# A minibinder against a phosphoribosyltransferase domain

The surface this binder covers brings together the two ends of its target, a phosphoribosyltransferase domain-containing protein from Alphaproteobacteria. The target's N-terminal loop lies beside its C-terminal helical stretch, with further loops and strands nearby. The 69-residue binder meets this surface mainly through its second helix and its C-terminal tail.

Target sequence: MSIEAAPELHYITDQAFLTDVRSVARQITDGDWKPDFVIGIGRGGLVPAVYISHHADLPMLSIDHSSKVPGFADELLAKVAAKSAAGVKLLFIDDINDSGGTIAYVRRLLADNDCEGANLRFAVLINNSRSRATVDYWAQMIDREEDKRWFVFPWEAVGTRNAIIEEALSVPERLA

Starting design: QTLLEELREYRRDFKSYPPLKIRRLRYYLYQLLRSGKISPEERRAVEELLAAIQAYMEEHPERFPRRSR

Computed backbone of the complex, before any changes:
């Protein structure tokens, strides 16, 4: 154990990603709950959402949780909540449910805007069984107490190794 | 050099480190806590250093932009 140690990176191949996103898309199309829209939670959910949108022939929206534009995501989520209250079924897509912070934040904003929860579902490619948030669909389940890898999806692999390590190290408590 | 001496050096110097080194230090400190192999005194020193680093990072968002995942 040393200060120079880095987290273990796991690069997900294009084929593994395609297998997973098709698995999630099939769960949705084979199920009784038929979404009207997919909503990619940016950035990580945007690419899976595009694939699910094409597979299921569903229109797509996007939101950006990063908060680099203060208040922008809040306004869009208020409109999404109103759509859910009007009967529109909305499927949110992210790449991973790890701590559950992103999903919990989105659910809180929707609830604050009087959403209809029966019309809102969440899907991810990788779901952590220890997450504080639950989701409706996933391809792979991990247990963060056992799996300490930082997952690098294909669209993230264009970043430098140092940038990827910096992102992983923003949440060192998940990877120690 | 003892672990406590090492932690004291980090406590004194960490604000001068590049941001990536500060993030590596946090990772190292969490590894120490999870190891179960440090004394109660060492654990307190680690926890105090983590708190100091967290406070510093919150005071300097320009050096430590939030990353969410």
């Amino acid at each position: 154990m040393s200060i120079e140690a880095a987290p273990e990176l796991h690069y997900i191949t294009d084929q593994a990603f395609l297998t997973d996103v098709r698995s999630v898309a099939r769960q949705i199309t084979d199920g009784d709950w038929k979404p009207d829209f997919v909503i990619g939670i940016g950035r990580g959910g945007l690419v899976p959402a595009v694939y699910i949108s094409h597979h299921a022939d569903l229109p797509m929206l996007s939101i950006d949780h990063s908060s680099k534009v203060p208040g922008f995501a809040d306004e869009l989520l208020a409109k999404v909540a109103a759509k859910s209250a009007a009967g529109v079924k909305l499927l949110f897509i992210d790449d991973i449910n790890d701590s559950g912070g992103t999903i919990a934040y989105v659910r809180r904003l929707l609830a604050d805007n009087d959403c209809e929860g029966a019309n809102l579902r969440f899907a991810v490619l990788i779901n952590n069984s220890r997450s504080r948030a639950t989701v409706d669909y996933w391809a792979q389940m991990i247990d963060r107490e056992e799996d300490k890898r930082w997952f690098v999806f294909p669209w993230e692999a264009v970043g430098t190794r140092n940038a990827i390590i910096e992102e992983a190290l923003s949440v060192p408590e998940r990877l120690a | 050099q003892t672990l406590l001496e090492e932690l004291r050096e980090y406590r004194r110097d960490f604000k001068s480190y590049p941001p990536l080194k500060i993030r590596r230090l946090r990772y190292y400190l969490y590894q120490l806590l999870r190891s179960g192999k440090i004394s109660p005194e060492e654990r307190r020193a680690v926890e105090e250093l983590l708190a100091a680093i967290q406070a510093y990072m919150e005071e300097h968002p320009e050096r430590f932009p939030r990353r969410s995942r």

Every structure and binding outcome here comes from prediction, and none has been measured. Substitutions always refer to the binder, and each variant is built on, and compared with, the best design so far.

## Helix 2 and the target's termini

K21R, R24L and Q31R together make predicted binding stronger. Position 24 trades a hydrogen bond to the backbone of target A5 for nonpolar contact with target L169. R31 keeps the glutamine's contacts with target M1 and A176 and adds a hydrogen bond to the backbone of target S2. Position 21 has no lasting contact either way, and binder L20 leaves target E166. Either new interaction could explain the gain, and all three substitutions are carried forward.

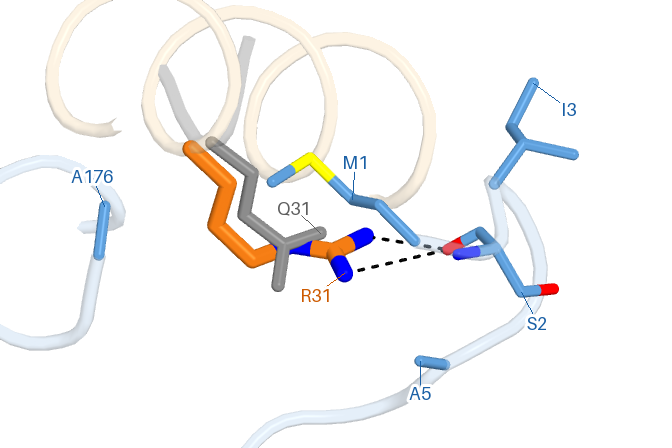
Q31R beside target M1, S2, I3, A5 and A176, with the old side chain gray, the new one orange and target residues blue. Here and below, any dashes link polar atoms that lie close in one sampled model; the text follows the consensus of the predictions, so the two can differ.

Carrying Y27R and R31N, the binder is greatly impaired in predicted binding. No reliable placement emerges, so the new contacts are unknown. Binder Y27 normally lies among target A6, P7, L169, P172, L175 and A176, a nonpolar patch likely to suit a ring better than a charge. The loss of R31 may also contribute.

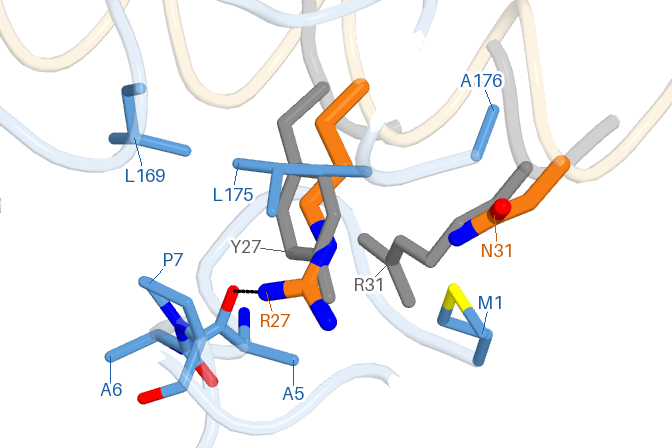
Y27R and R31N with target M1, A5, A6, P7, L169, L175 and A176.

## The tail and the middle of helix 2

Our calculations indicate that R26H with S68R favors complex formation. H26 stays against target P172 but lacks the arginine's hydrogen bond to the backbone of target L169. In the tail, S68 only grazes target E167, whereas R68 reaches target H65 and S66 and hydrogen bonds to the H65 backbone. That reach plausibly outweighs the nearby like charge of target K68. Both substitutions are kept.

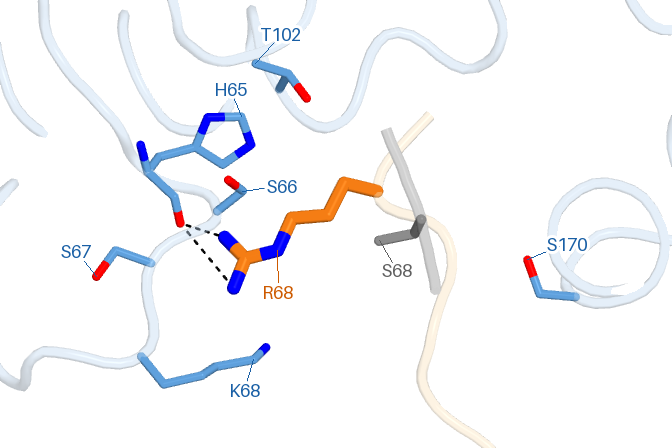
S68R with target H65, S66, S67, K68, T102 and S170.

The computed effect of L32M with R69H is unfavorable for binding. M32 only brushes target M1, which the leucine rests against. H69 gives up the arginine's contact with target I96 and its main-chain hydrogen bond to target R174, coming only faintly into contact with target H65 and T102. Both sites loosen, and the pair is dropped.

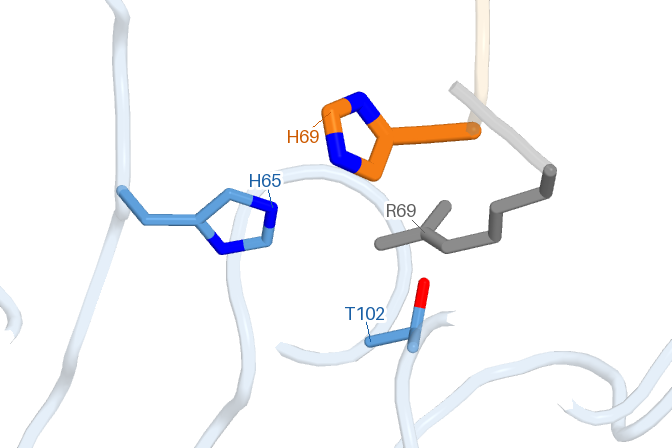
R69H near target H65 and T102, with the old binder laid onto the new pose.

For L24V with R68L, predicted binding is much lower. The binder shifts: V24 meets target M1, A5 and A6 instead of L169, while binder Y10 and L25 leave target I3 and binder H26 leaves target P172. L68 finds target G101, T102 and Y105 but loses the hydrogen bond to target H65. The new contacts apparently do not make up for the displaced helix.

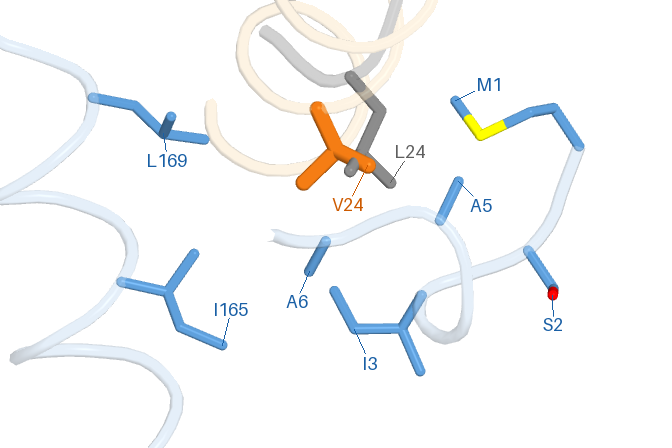
L24V with target M1, S2, I3, A5, A6, I165 and L169.

## The nonpolar patch and the end of the tail

The Y27M, L32T and S35L variant is predicted to be a far weaker binder than the best design so far. It has no dependable docked structure. It replaces the ring in the nonpolar patch and the leucine against target M1, which S35 only skims. The ring seems the likeliest loss, though it is not isolated.

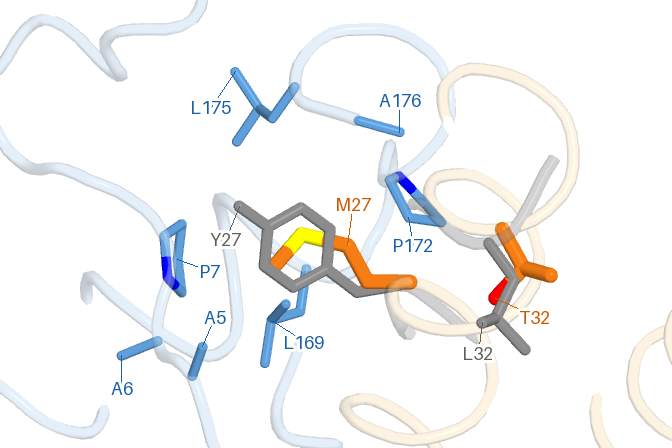
Y27M and L32T with target A5, A6, P7, L169, P172, L175 and A176.

Y27N and R34G make predicted binding much weaker. Again the binder cannot be placed reliably. Asparagine is small and polar for the patch that Y27 fills. Glycine removes the salt bridge from R34 to target E145 and its contact with target A176, and may also destabilize the helix.

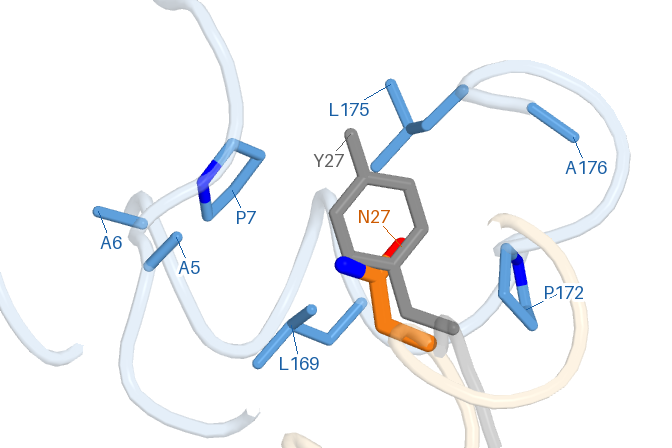
Y27N with target A5, A6, P7, L169, P172, L175 and A176.

With P19N and R67Y, the binder is improved in predicted binding. Position 19 stays clear of the target, and Y67 retains the arginine's contact with target E167 but not with S170. Elsewhere, binder Y27 gains a hydrogen bond to the backbone of target L175. The local contacts do not explain the improvement, though the helix may sit better. Both substitutions are carried forward.

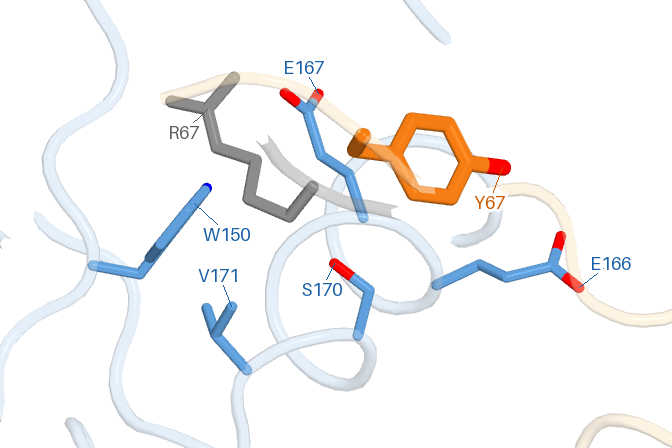
R67Y with target W150, E166, E167, S170 and V171.

Calculations indicate that Y27M with R69T strongly disfavors complex formation. M27 still meets target P7, L169 and P172 but loses A6, L175 and A176, along with the hydrogen bond. In the best design so far, R69 lies against target I96 and W150, hydrogen bonds to the backbone of target F151 and pairs with target E156. T69 keeps W150, touches target E167 and bonds to target R174, but loses the rest. Neither replacement appears to span its site.

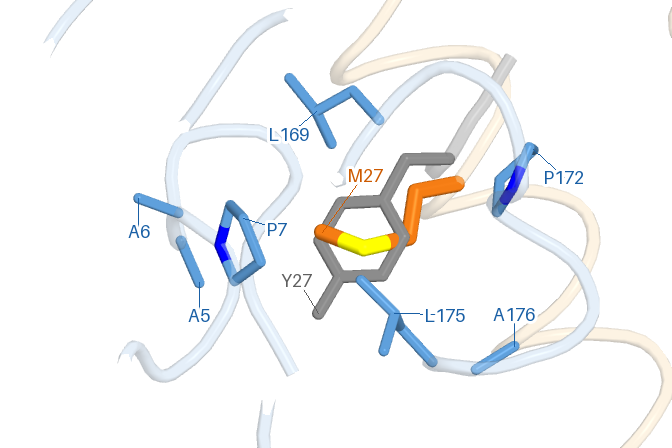
Y27M with target A5, A6, P7, L169, P172, L175 and A176.

The predicted effect of R23A, L25E and R69E is highly unfavorable for binding. No trustworthy complex results. A23 cannot keep the arginine's salt bridge to target E166, E25 puts a charge where leucine meets target I3, and E69 would face target E156 with a like charge. Any of these could be responsible.

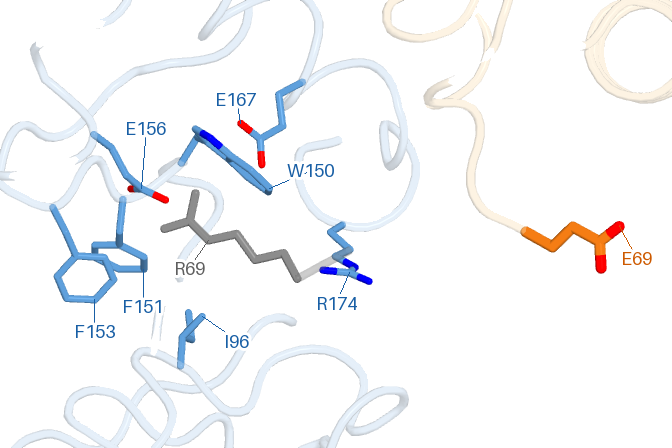
R69E with target I96, W150, F151, F153, E156, E167 and R174, with the variant laid onto the earlier design's pose.

## The flanks of helix 2

For L25M with Y30M, computed binding is far lower. The methionines keep the same partners, target I3 for position 25 and target P172 and E173 for position 30. However, the hydrogen bonds from binder Y27 to target L175 and from binder R31 to target S2 disappear. Flexible side chains may seat the helix less precisely, although the contacts hardly explain so large a drop.

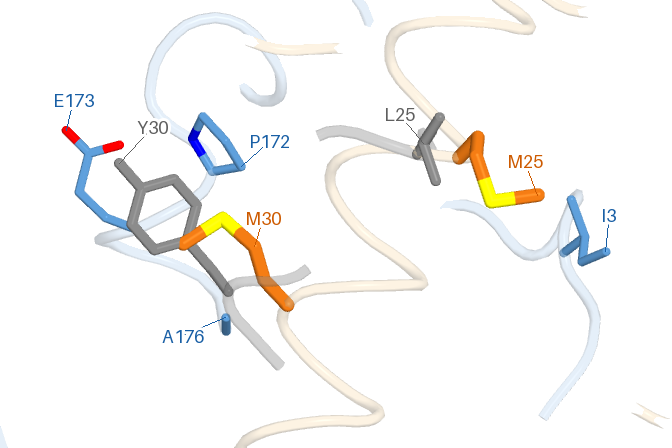
Y30M and L25M with target I3, P172, E173 and A176.

The Y30K and R31M variant is a much weaker binder in the model. K30 only grazes target P172 and leaves E173, while M31 retains target M1 but loses A176 and the bond to S2. Binder H26 and Y27 also leave target P172, and new contacts from binder L20 and L24 evidently do not compensate.

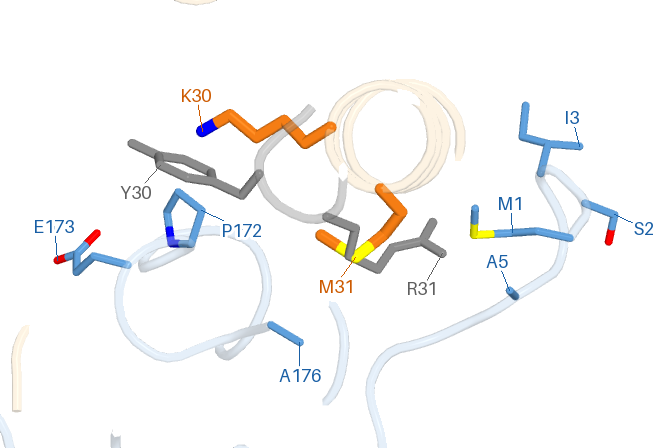
R31M and Y30K with target M1, S2, I3, A5, P172, E173 and A176.

Y30N and R68Y make expected binding much weaker. Neither new residue holds a contact, so position 30 loses target P172 and E173 and position 68 loses target H65. Binder Y27 again slips off target P172, and also loses A176 and its bond to L175. Together with the other replacements at position 30, this suggests that the Y30 ring helps seat its neighbor Y27.

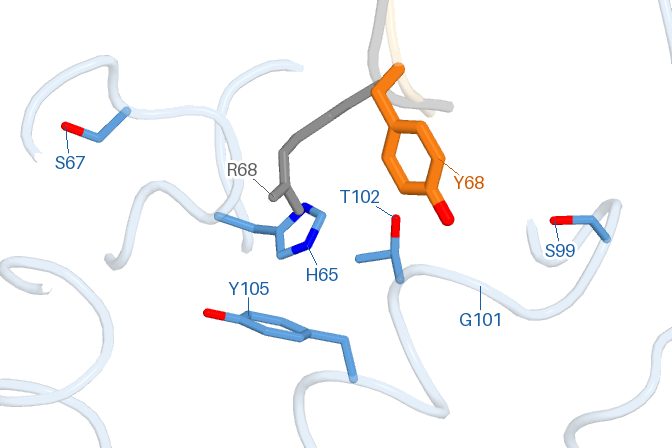
R68Y with target H65, S67, S99, G101, T102 and Y105.

Carrying H26R, Y28F and R69N, the binder is severely impaired in modelled binding. R26 regains its hydrogen bond to target L169, and F28 keeps the tyrosine's contacts with target M1, S2 and I3. N69, however, makes no persistent contact, and binder Y27 loses its bond to target L175. The released tail is the most visible suspect.

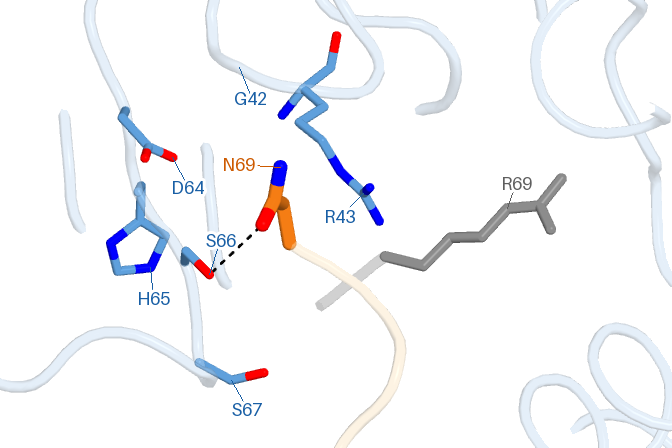
R69N near target G42, R43, D64, H65, S66 and S67, with the old binder laid onto the new pose.

## The far end of helix 2 and the target's N-terminal loop

Y28V with L32A is calculated to strongly disfavor complex formation. V28 keeps target M1 and I3 but loses S2, and A32 scarcely reaches target M1. Binder L3 picks up target M1, but binder R31 loses both that contact and its bond to target S2, and the Y27 hydrogen bond goes too. The smaller side chains probably leave the target's N-terminus poorly supported.

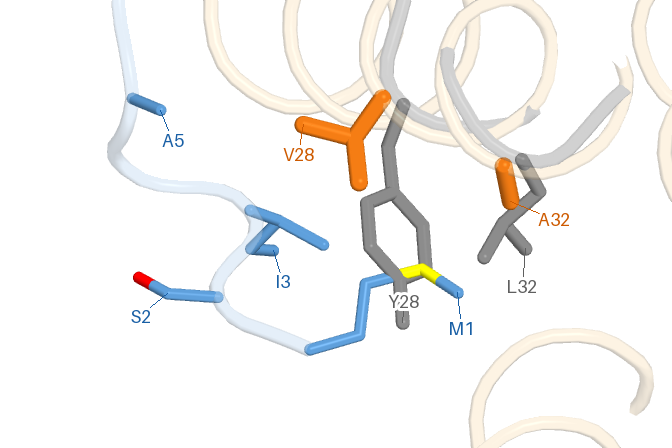
Y28V and L32A with target M1, S2, I3 and A5.

The predicted effect of R34K with M57I is favorable for binding. K34 gives up the salt bridge to target E145 and hydrogen bonds to the backbones of target E173 and A176, while remaining near the like charge of target K148. Position 57, in helix 3, has no regular contact before or after. Binder L20 gains target N162, I165 and E166. Better seating at both ends of helix 2 may explain the result, and both substitutions are kept.

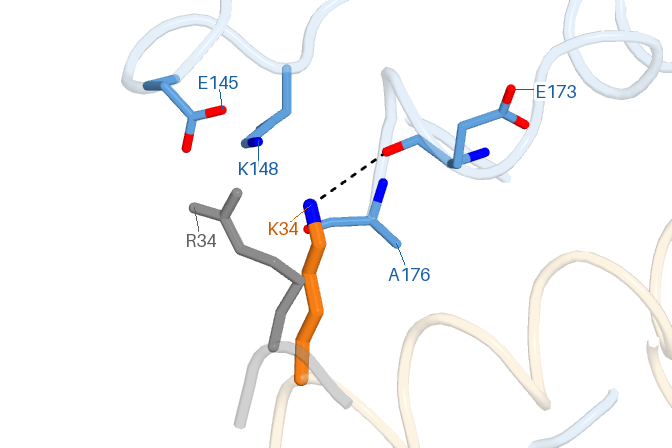
R34K with target E145, K148, E173 and A176.

For L25A with R69M, predicted binding is much lower. A25 all but loses target I3. M69 moves to target H65, G101 and Y105, abandoning the arginine's site at target I96, W150, F151 and E156. Binder Y27 and R31 also lose their hydrogen bonds. Methionine offers length without charge, which probably cannot hold the tail in that site.

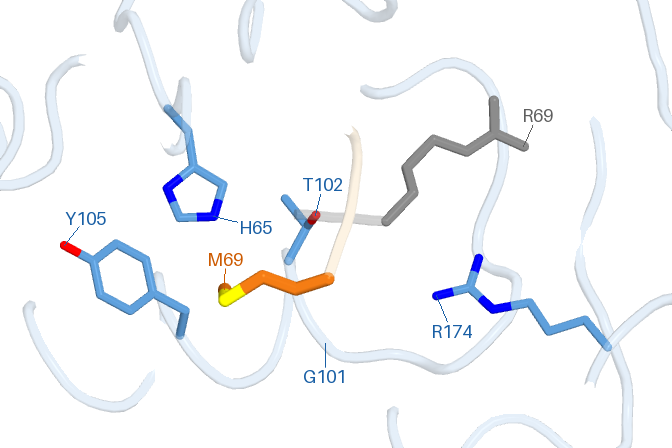
R69M near target H65, G101, T102, Y105 and R174, with the old binder laid onto the new pose.

## What this surface wants

The best design overall is the R34K and M57I variant, which also carries P19N, K21R, R24L, R26H, Q31R, R67Y and S68R. Its modelled interface is confident, and it is predicted to bind far better than the starting design.

Final design: QTLLEELREYRRDFKSYPNLRIRLLHYYLYRLLKSGKISPEERRAVEELLAAIQAYIEEHPERFPRYRR

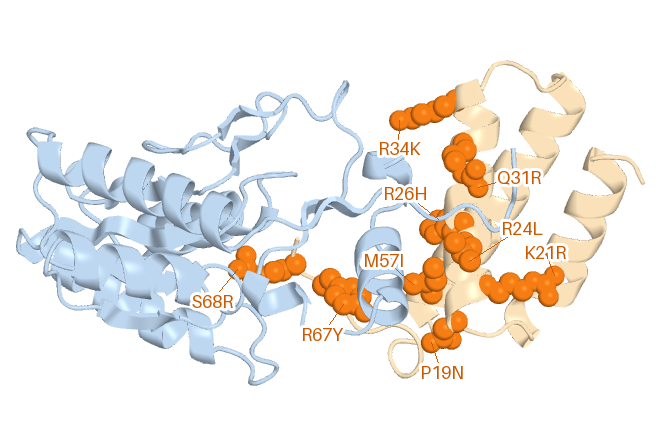
The final complex, with the target pale blue, the binder pale orange and the side chains that differ from the start as orange spheres.

The predictions favor a helix with broad aromatic side chains at its center. Binder Y27 fills the nonpolar patch between the target's termini and bonds to the L175 backbone, Y30 covers target P172 and E173, and Y28 lies along target M1 to I3. Leucines at binder positions 20, 24, 25 and 32 extend the nonpolar face, while R31 and K34 offer hydrogen bonds to the target's backbone.

In the tail, the predictions favor arginines at positions 68 and 69. In the final model, binder R68 pairs with target D94 and hydrogen bonds to target I41, G42 and T102. Binder R69 lays its long side chain against target I96 and W150 and pairs with target E156.

Every variant that replaces binder Y27, Y30 or R69 fares worse in prediction, as does every one that shrinks L24, L25, Y28 or L32. Because substitutions always come in groups, these are patterns and do not establish individual effects. They argue against smaller or charged residues on the nonpolar face, methionine in place of the central rings, and a neutral or acidic last residue.